Biochemist: The target is a PTS EIIA type-2 domain-containing protein from Pseudomonadota, or possibly one domain of it. What is the site like?

Structural biologist: Helices, strands and loops form a patch of leucines, alanines and valine, accompanied by histidines and several arginines. All structures and binding effects here are predictions, with no measurements behind them.

Biochemist: The target sequence is: MEIGDFLTPERIVLDTKLRDKAHLISEAARLCHVPHAGPPPAAIEDALLARERLGSTGLGAGFALPHARVEGLDDYVGLFLRLAKPIAFEAIDGQPVDLAFVLLIPFETKTPHVAVLAAIARRIRDAAVAARLRAAKTPDAVRDLLTGTKTS

The starting design, a 68-residue minibinder with two helices, is: QSEEERRREKRRLAEQVRYNIRFYYELLGESEENGGEDEEENERDEELFRRAIRRLRRAYERLQAELQ

What does the binder mutation N20Y do?

Structural biologist: Predicted binding is about unchanged, so the start remains the reference, our best design so far. In the first helix, N20 hydrogen-bonds to target H67. The tyrosine cannot be placed reliably, so contacts don't explain the tie.

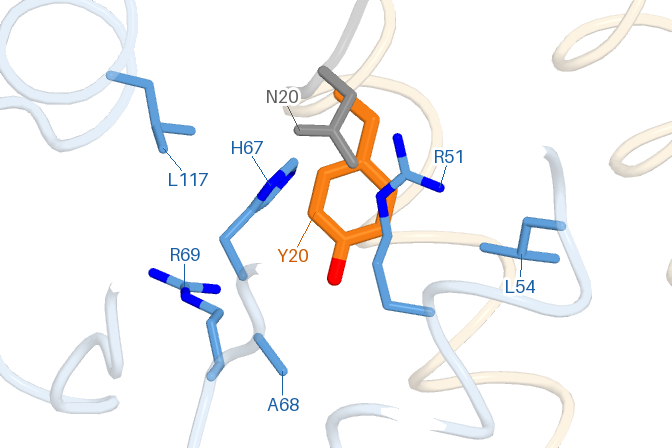
N20Y, with the old side chain gray, the new one orange, and target residues including R51, H67 and R69 blue. Throughout, dashed lines are the polar contacts of just the one model drawn; some don't hold up in repeat predictions, and the text doesn't count them.

Biochemist: And F23Y?

Structural biologist: It is predicted to bind more weakly. F23, on the first helix, nestles against target L59, L117, A118 and A121. An added hydroxyl may suit that nonpolar patch poorly, though this candidate's pose is uncertain.

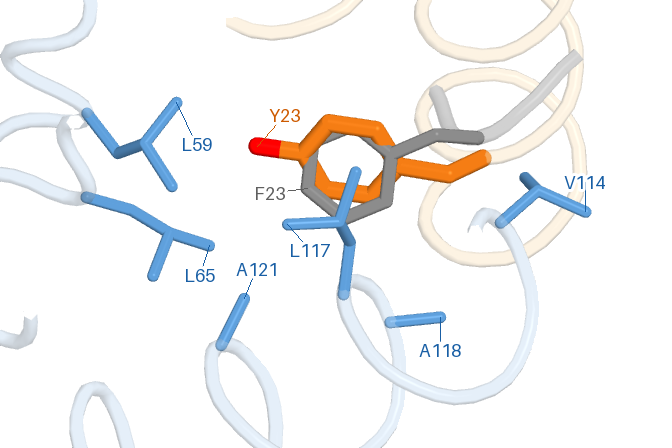
F23Y with target L59, L117, A118 and A121.

Biochemist: What about E30L+L48A+L56E?

Structural biologist: That comes out behind in the prediction, without a dependable pose. In the reference, E30 forms a salt bridge with target R122. On the second helix, L48 rests against target I92 and D93, while L56 grazes target R51 and L54. Losing either charge pairing or nonpolar packing could be responsible.

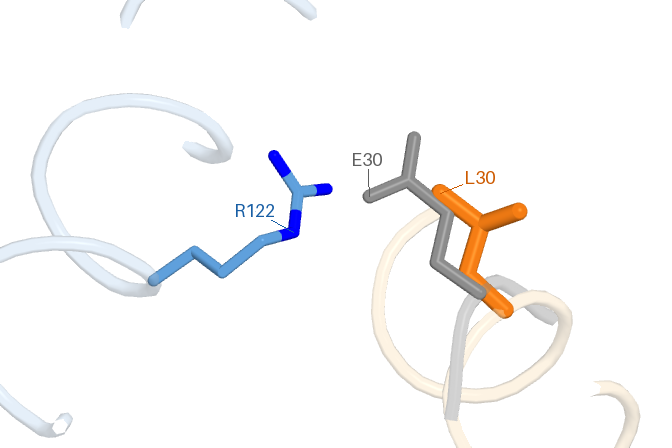
E30L, laid onto the earlier design's pose, with target R122.

Biochemist: How does Q16E fare?

Structural biologist: It is expected to enhance affinity and becomes the reference. Q16, in the first helix, lies against target R51 and hydrogen-bonds to the backbone of target H67. E16 leans on target R69 instead, and binder E26 loses contact with target A118. No salt bridge appears, but a negative charge plausibly suits the neighboring arginines.

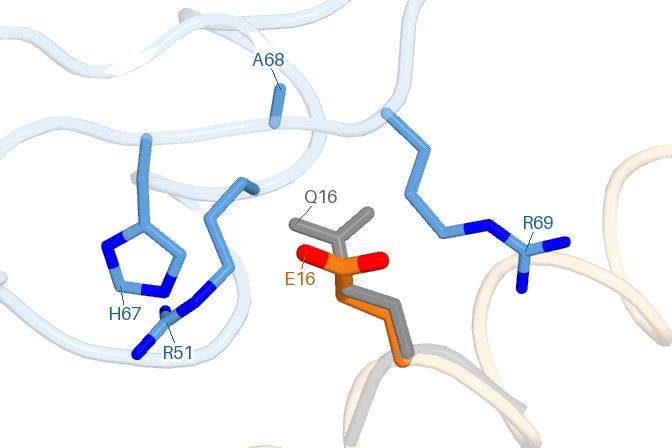
Q16E with target R51, H67 and R69.

Biochemist: Building on that, E15I+A52V+L63M?

Structural biologist: Predicted affinity hardly moves, and the reference stays. Binder position 15 gives up its salt bridge to target R69, position 52 packs more fully against target I92, and position 63 loses a glancing contact with target L54. The pose also shifts, separating N20 from target H67. Gains and losses may cancel.

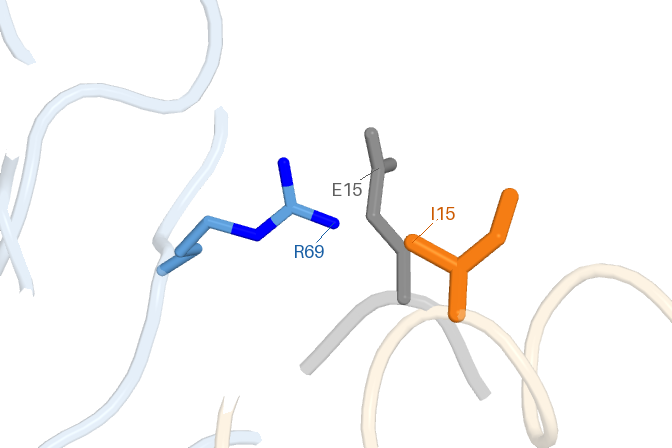
E15I with target R69.

Biochemist: What happens with Y19M?

Structural biologist: It comes out level in the prediction and isn't kept. At this first-helix position, both tyrosine and methionine lie against target H113 and V114, suggesting that a flexible nonpolar chain can stand in for the ring.

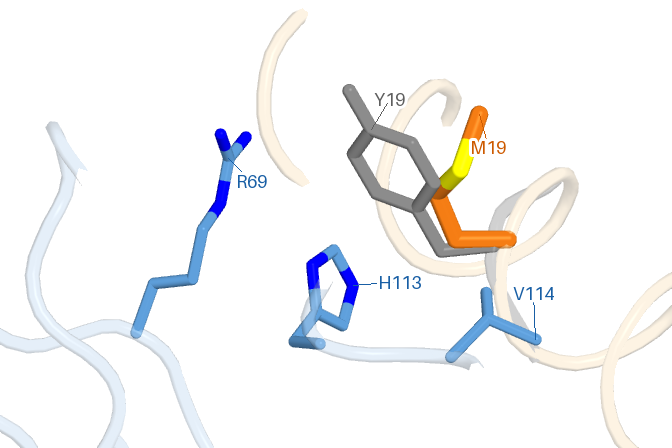
Y19M with target R69, H113 and V114.

Biochemist: And Y19M+Y25E+L48N?

Structural biologist: Expected binding is much the same, so the reference holds. M19 now also reaches target I105 and L117, while N48 keeps target I92 but lets go of target D93. Binder position 25 has no lasting contact either way.

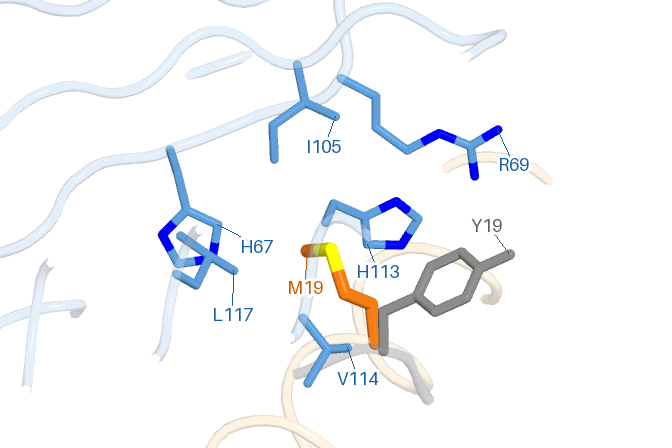
Y19M with target I105, H113, V114 and L117.

Biochemist: What does reversing a charge with E30K do?

Structural biologist: It leaves predicted binding about where it was and isn't adopted. Lysine loses the salt bridge to target R122 but still lies against it, and F23 gains contact with target L65. That bridge seems dispensable here.

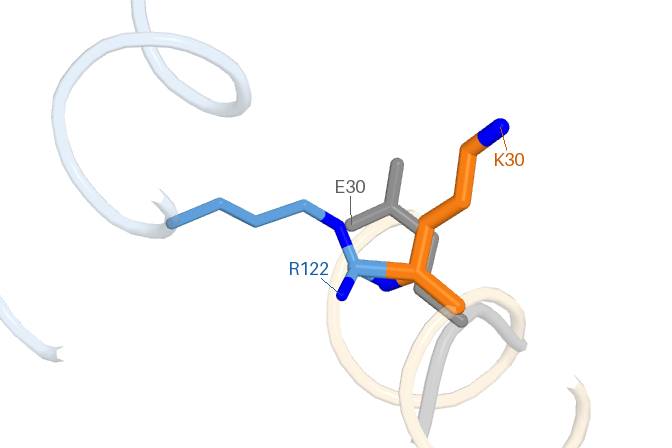
E30K with target R122.

Biochemist: How about E30D+E46I+L48N?

Structural biologist: This candidate is predicted to bind more tightly and becomes the reference. The shorter D30 retains the bridge to target R122, and binder E26 now pairs with that arginine too, leaving target V114. F23 picks up target L65, and L27 picks up target L59. N48 touches target I92 but no longer target D93, while binder position 46 makes no steady contact before or after. The first helix may sit more snugly, but no single mutation can take the credit.

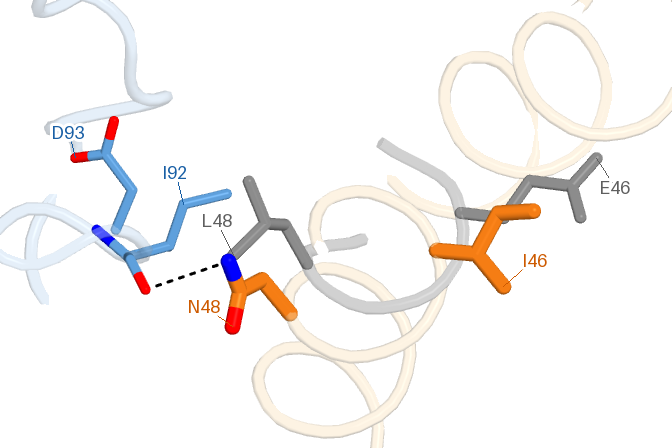
L48N and E46I with target I92 and D93.

Biochemist: From there, N48D?

Structural biologist: It is predicted to impair binding severely. Both side chains touch target I92, though binder L27 loses target L59. Since the shape barely changes, I suspect the charge: target D93 is nearby and could repel aspartate, unlike the neutral leucine or asparagine.

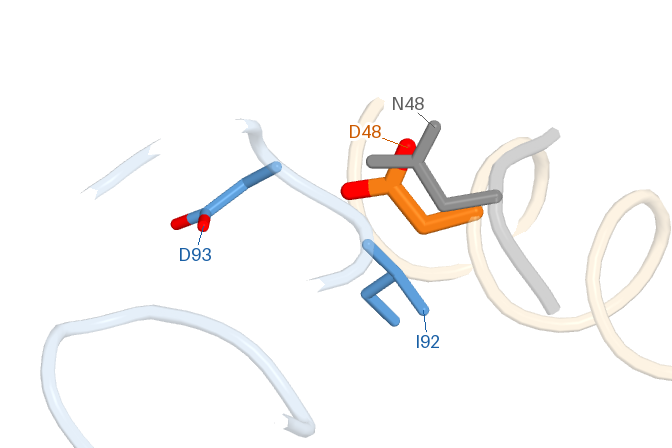
N48D with target I92 and D93.

Biochemist: And S31E?

Structural biologist: It is predicted to boost binding, giving a new reference. S31, on the first helix, has no stable partner on the target. The longer, negative glutamate reaches target R125 and forms a salt bridge, which probably outweighs the packing that D30 loses against target R122.

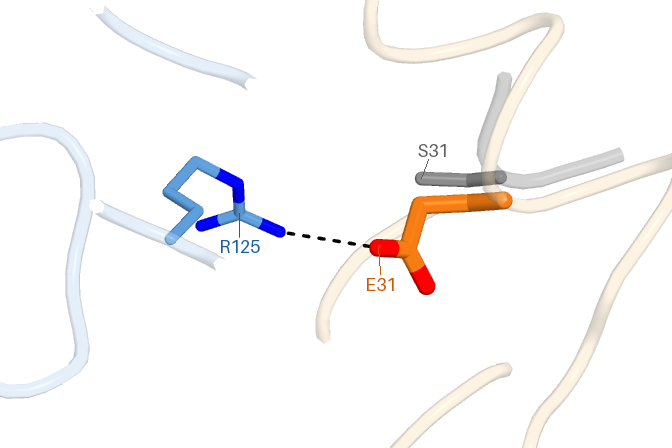
S31E with target R125.

Biochemist: What comes of E16Q+E26I+F49M?

Structural biologist: It falls far behind in the prediction, with no trustworthy pose. In the reference, E16 touches target R69, E26 bridges to target R122, and F49, on the second helix, lies against target I92 and R125. Undoing Q16E probably contributes, but removing another acid and an aromatic ring could matter too.

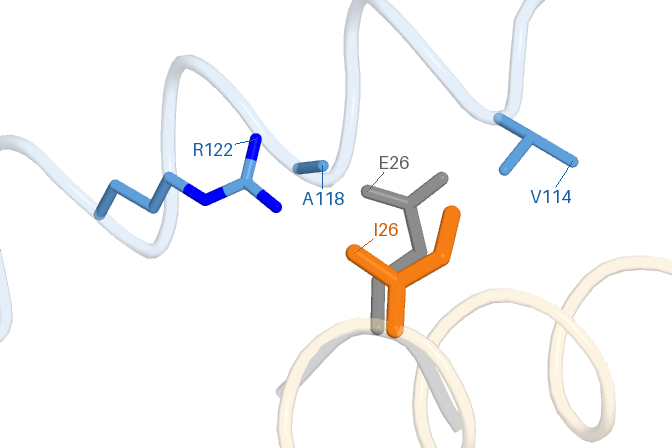
E26I, laid onto the earlier design's pose, with target V114, A118 and R122.

Biochemist: What about E16R?

Structural biologist: That is expected to reduce affinity sharply. The arginine's placement is unclear, but it replaces an acid beside target R69 with a bulky positive group. Electrostatics would fit the whole series at this position, with negative favored over neutral and positive strongly disfavored.

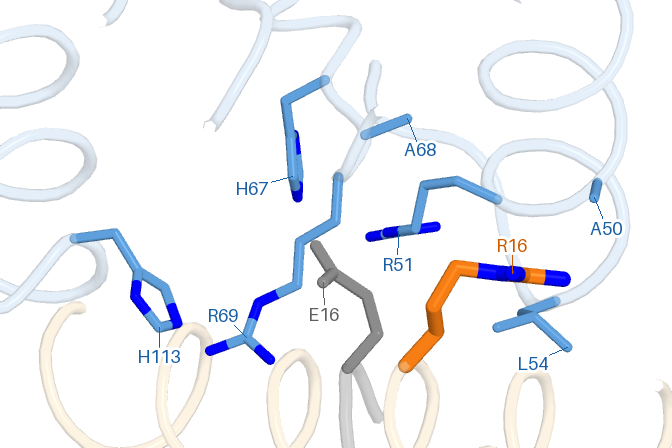
E16R with target R51, H67 and R69.

Biochemist: How does R55K compare?

Structural biologist: The prediction is essentially a tie, so R55 stays. On the second helix, either long, positive side chain rests against target G55, which suggests that arginine's particular head group isn't needed.

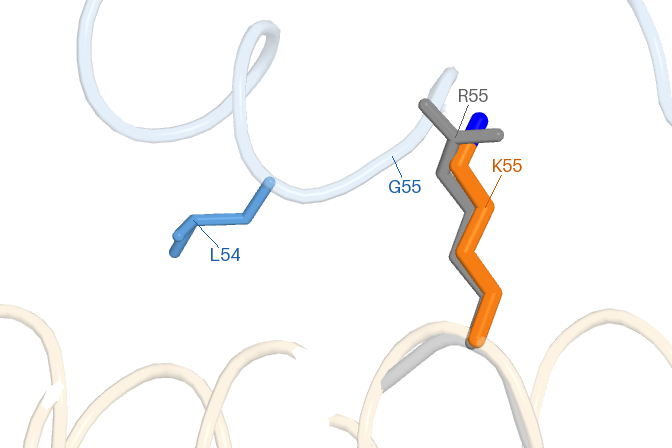
R55K with target L54 and G55.

Biochemist: And E61A?

Structural biologist: No real change in affinity is expected, and the reference stands. This second-helix position has no persistent target contact as glutamate or alanine, which probably explains the indifference.

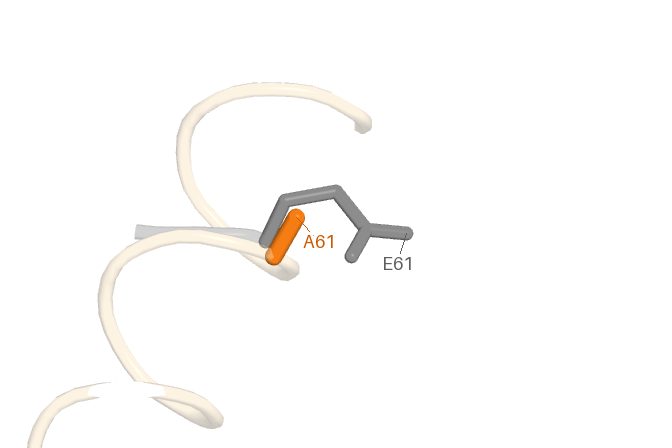
E61A, with no target residue close enough to be drawn.

Biochemist: What does F23T do?

Structural biologist: It is predicted to diminish binding greatly. Phenylalanine spans target L59, L65, L117, A118 and A121, whereas threonine reaches only target L117. The small, polar side chain presumably leaves much of that hydrophobic surface uncovered.

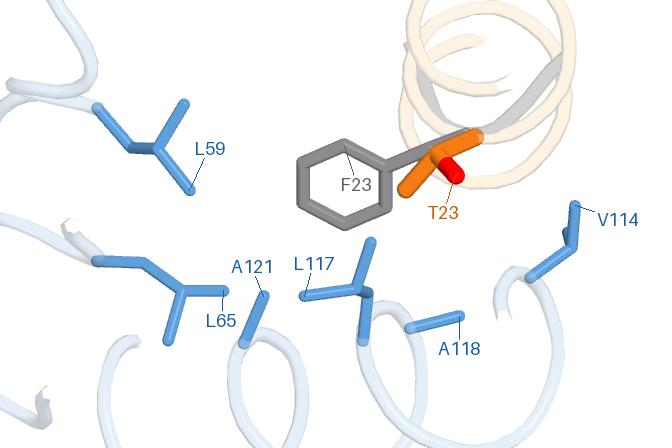
F23T with target L59, L65, L117, A118 and A121.

Biochemist: And Y19M+E26V+L28I?

Structural biologist: It comes out ahead in the prediction and becomes the reference. M19 keeps target H113 and V114 and adds target L117. V26 gives up the bridge to target R122, only brushing that area, and binder position 28 still has no steady contact. Elsewhere, E16 gains packing against target R51 and D30 against target R122, while R22 loses target V114, L27 loses target A121, and N48 loses a hydrogen bond to the backbone of target I92. Methionine's reach may help, but the earlier Y19M candidates only tie, so the credit belongs to the combination.

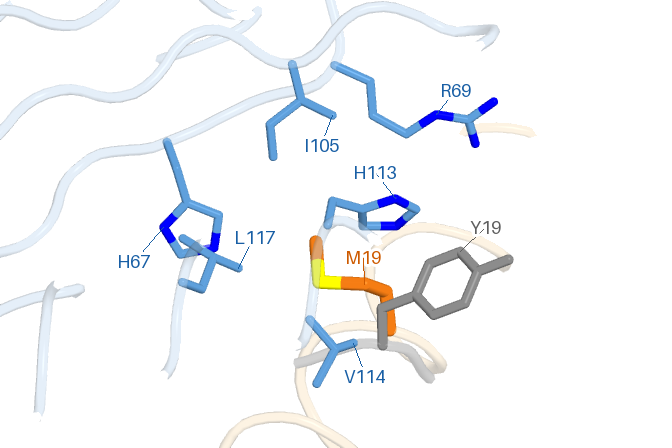
Y19M with target H113, V114 and L117.

Biochemist: Which design is best overall?

Structural biologist: That one, which is predicted to bind far more tightly than the start and has a confidently modelled interface. It carries Q16E+Y19M+E26V+L28I+E30D+S31E+E46I+L48N.

Its sequence is: QSEEERRREKRRLAEEVRMNIRFYYVLIGDEEENGGEDEEENERDIENFRRAIRRLRRAYERLQAELQ

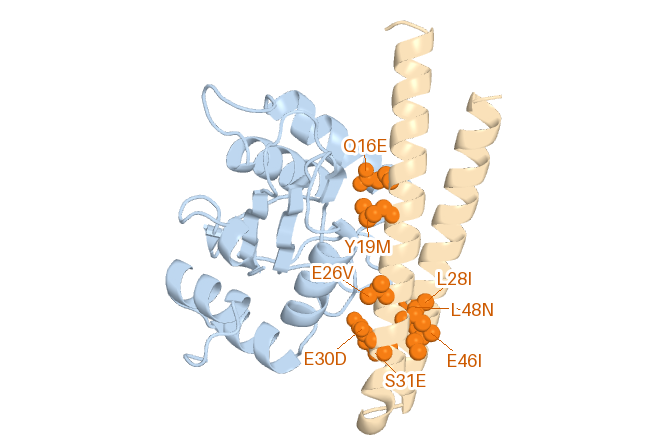
The whole final complex, with the target pale blue, the binder pale orange, and side chains that differ from the start as orange spheres.

Biochemist: So what does this target want from a binder?

Structural biologist: The predictions favor a hydrophobic center with well-placed acids around it. Binder position 23 does best with phenylalanine, covering target L59, L117, A118 and A121. Around it, Y24 and L27 meet target L59, V17 and L56 meet target L54, and F49 meets target I92. Binder position 19 accepts methionine or tyrosine, and N20 hydrogen-bonds to target R51 and H67.

The best-supported acids are E16, near target R51 and R69, and E31, paired with target R125, since each improves predicted binding as a single mutation. Binder E15, D30 and D45 also bridge to target arginines, and binder R12 to target E71, though not every bridge appears essential. The predictions argue against making position 23 smaller or more polar, putting a positive charge at 16, or placing an acid at 48, where neutral asparagine is favored near target I92 and D93.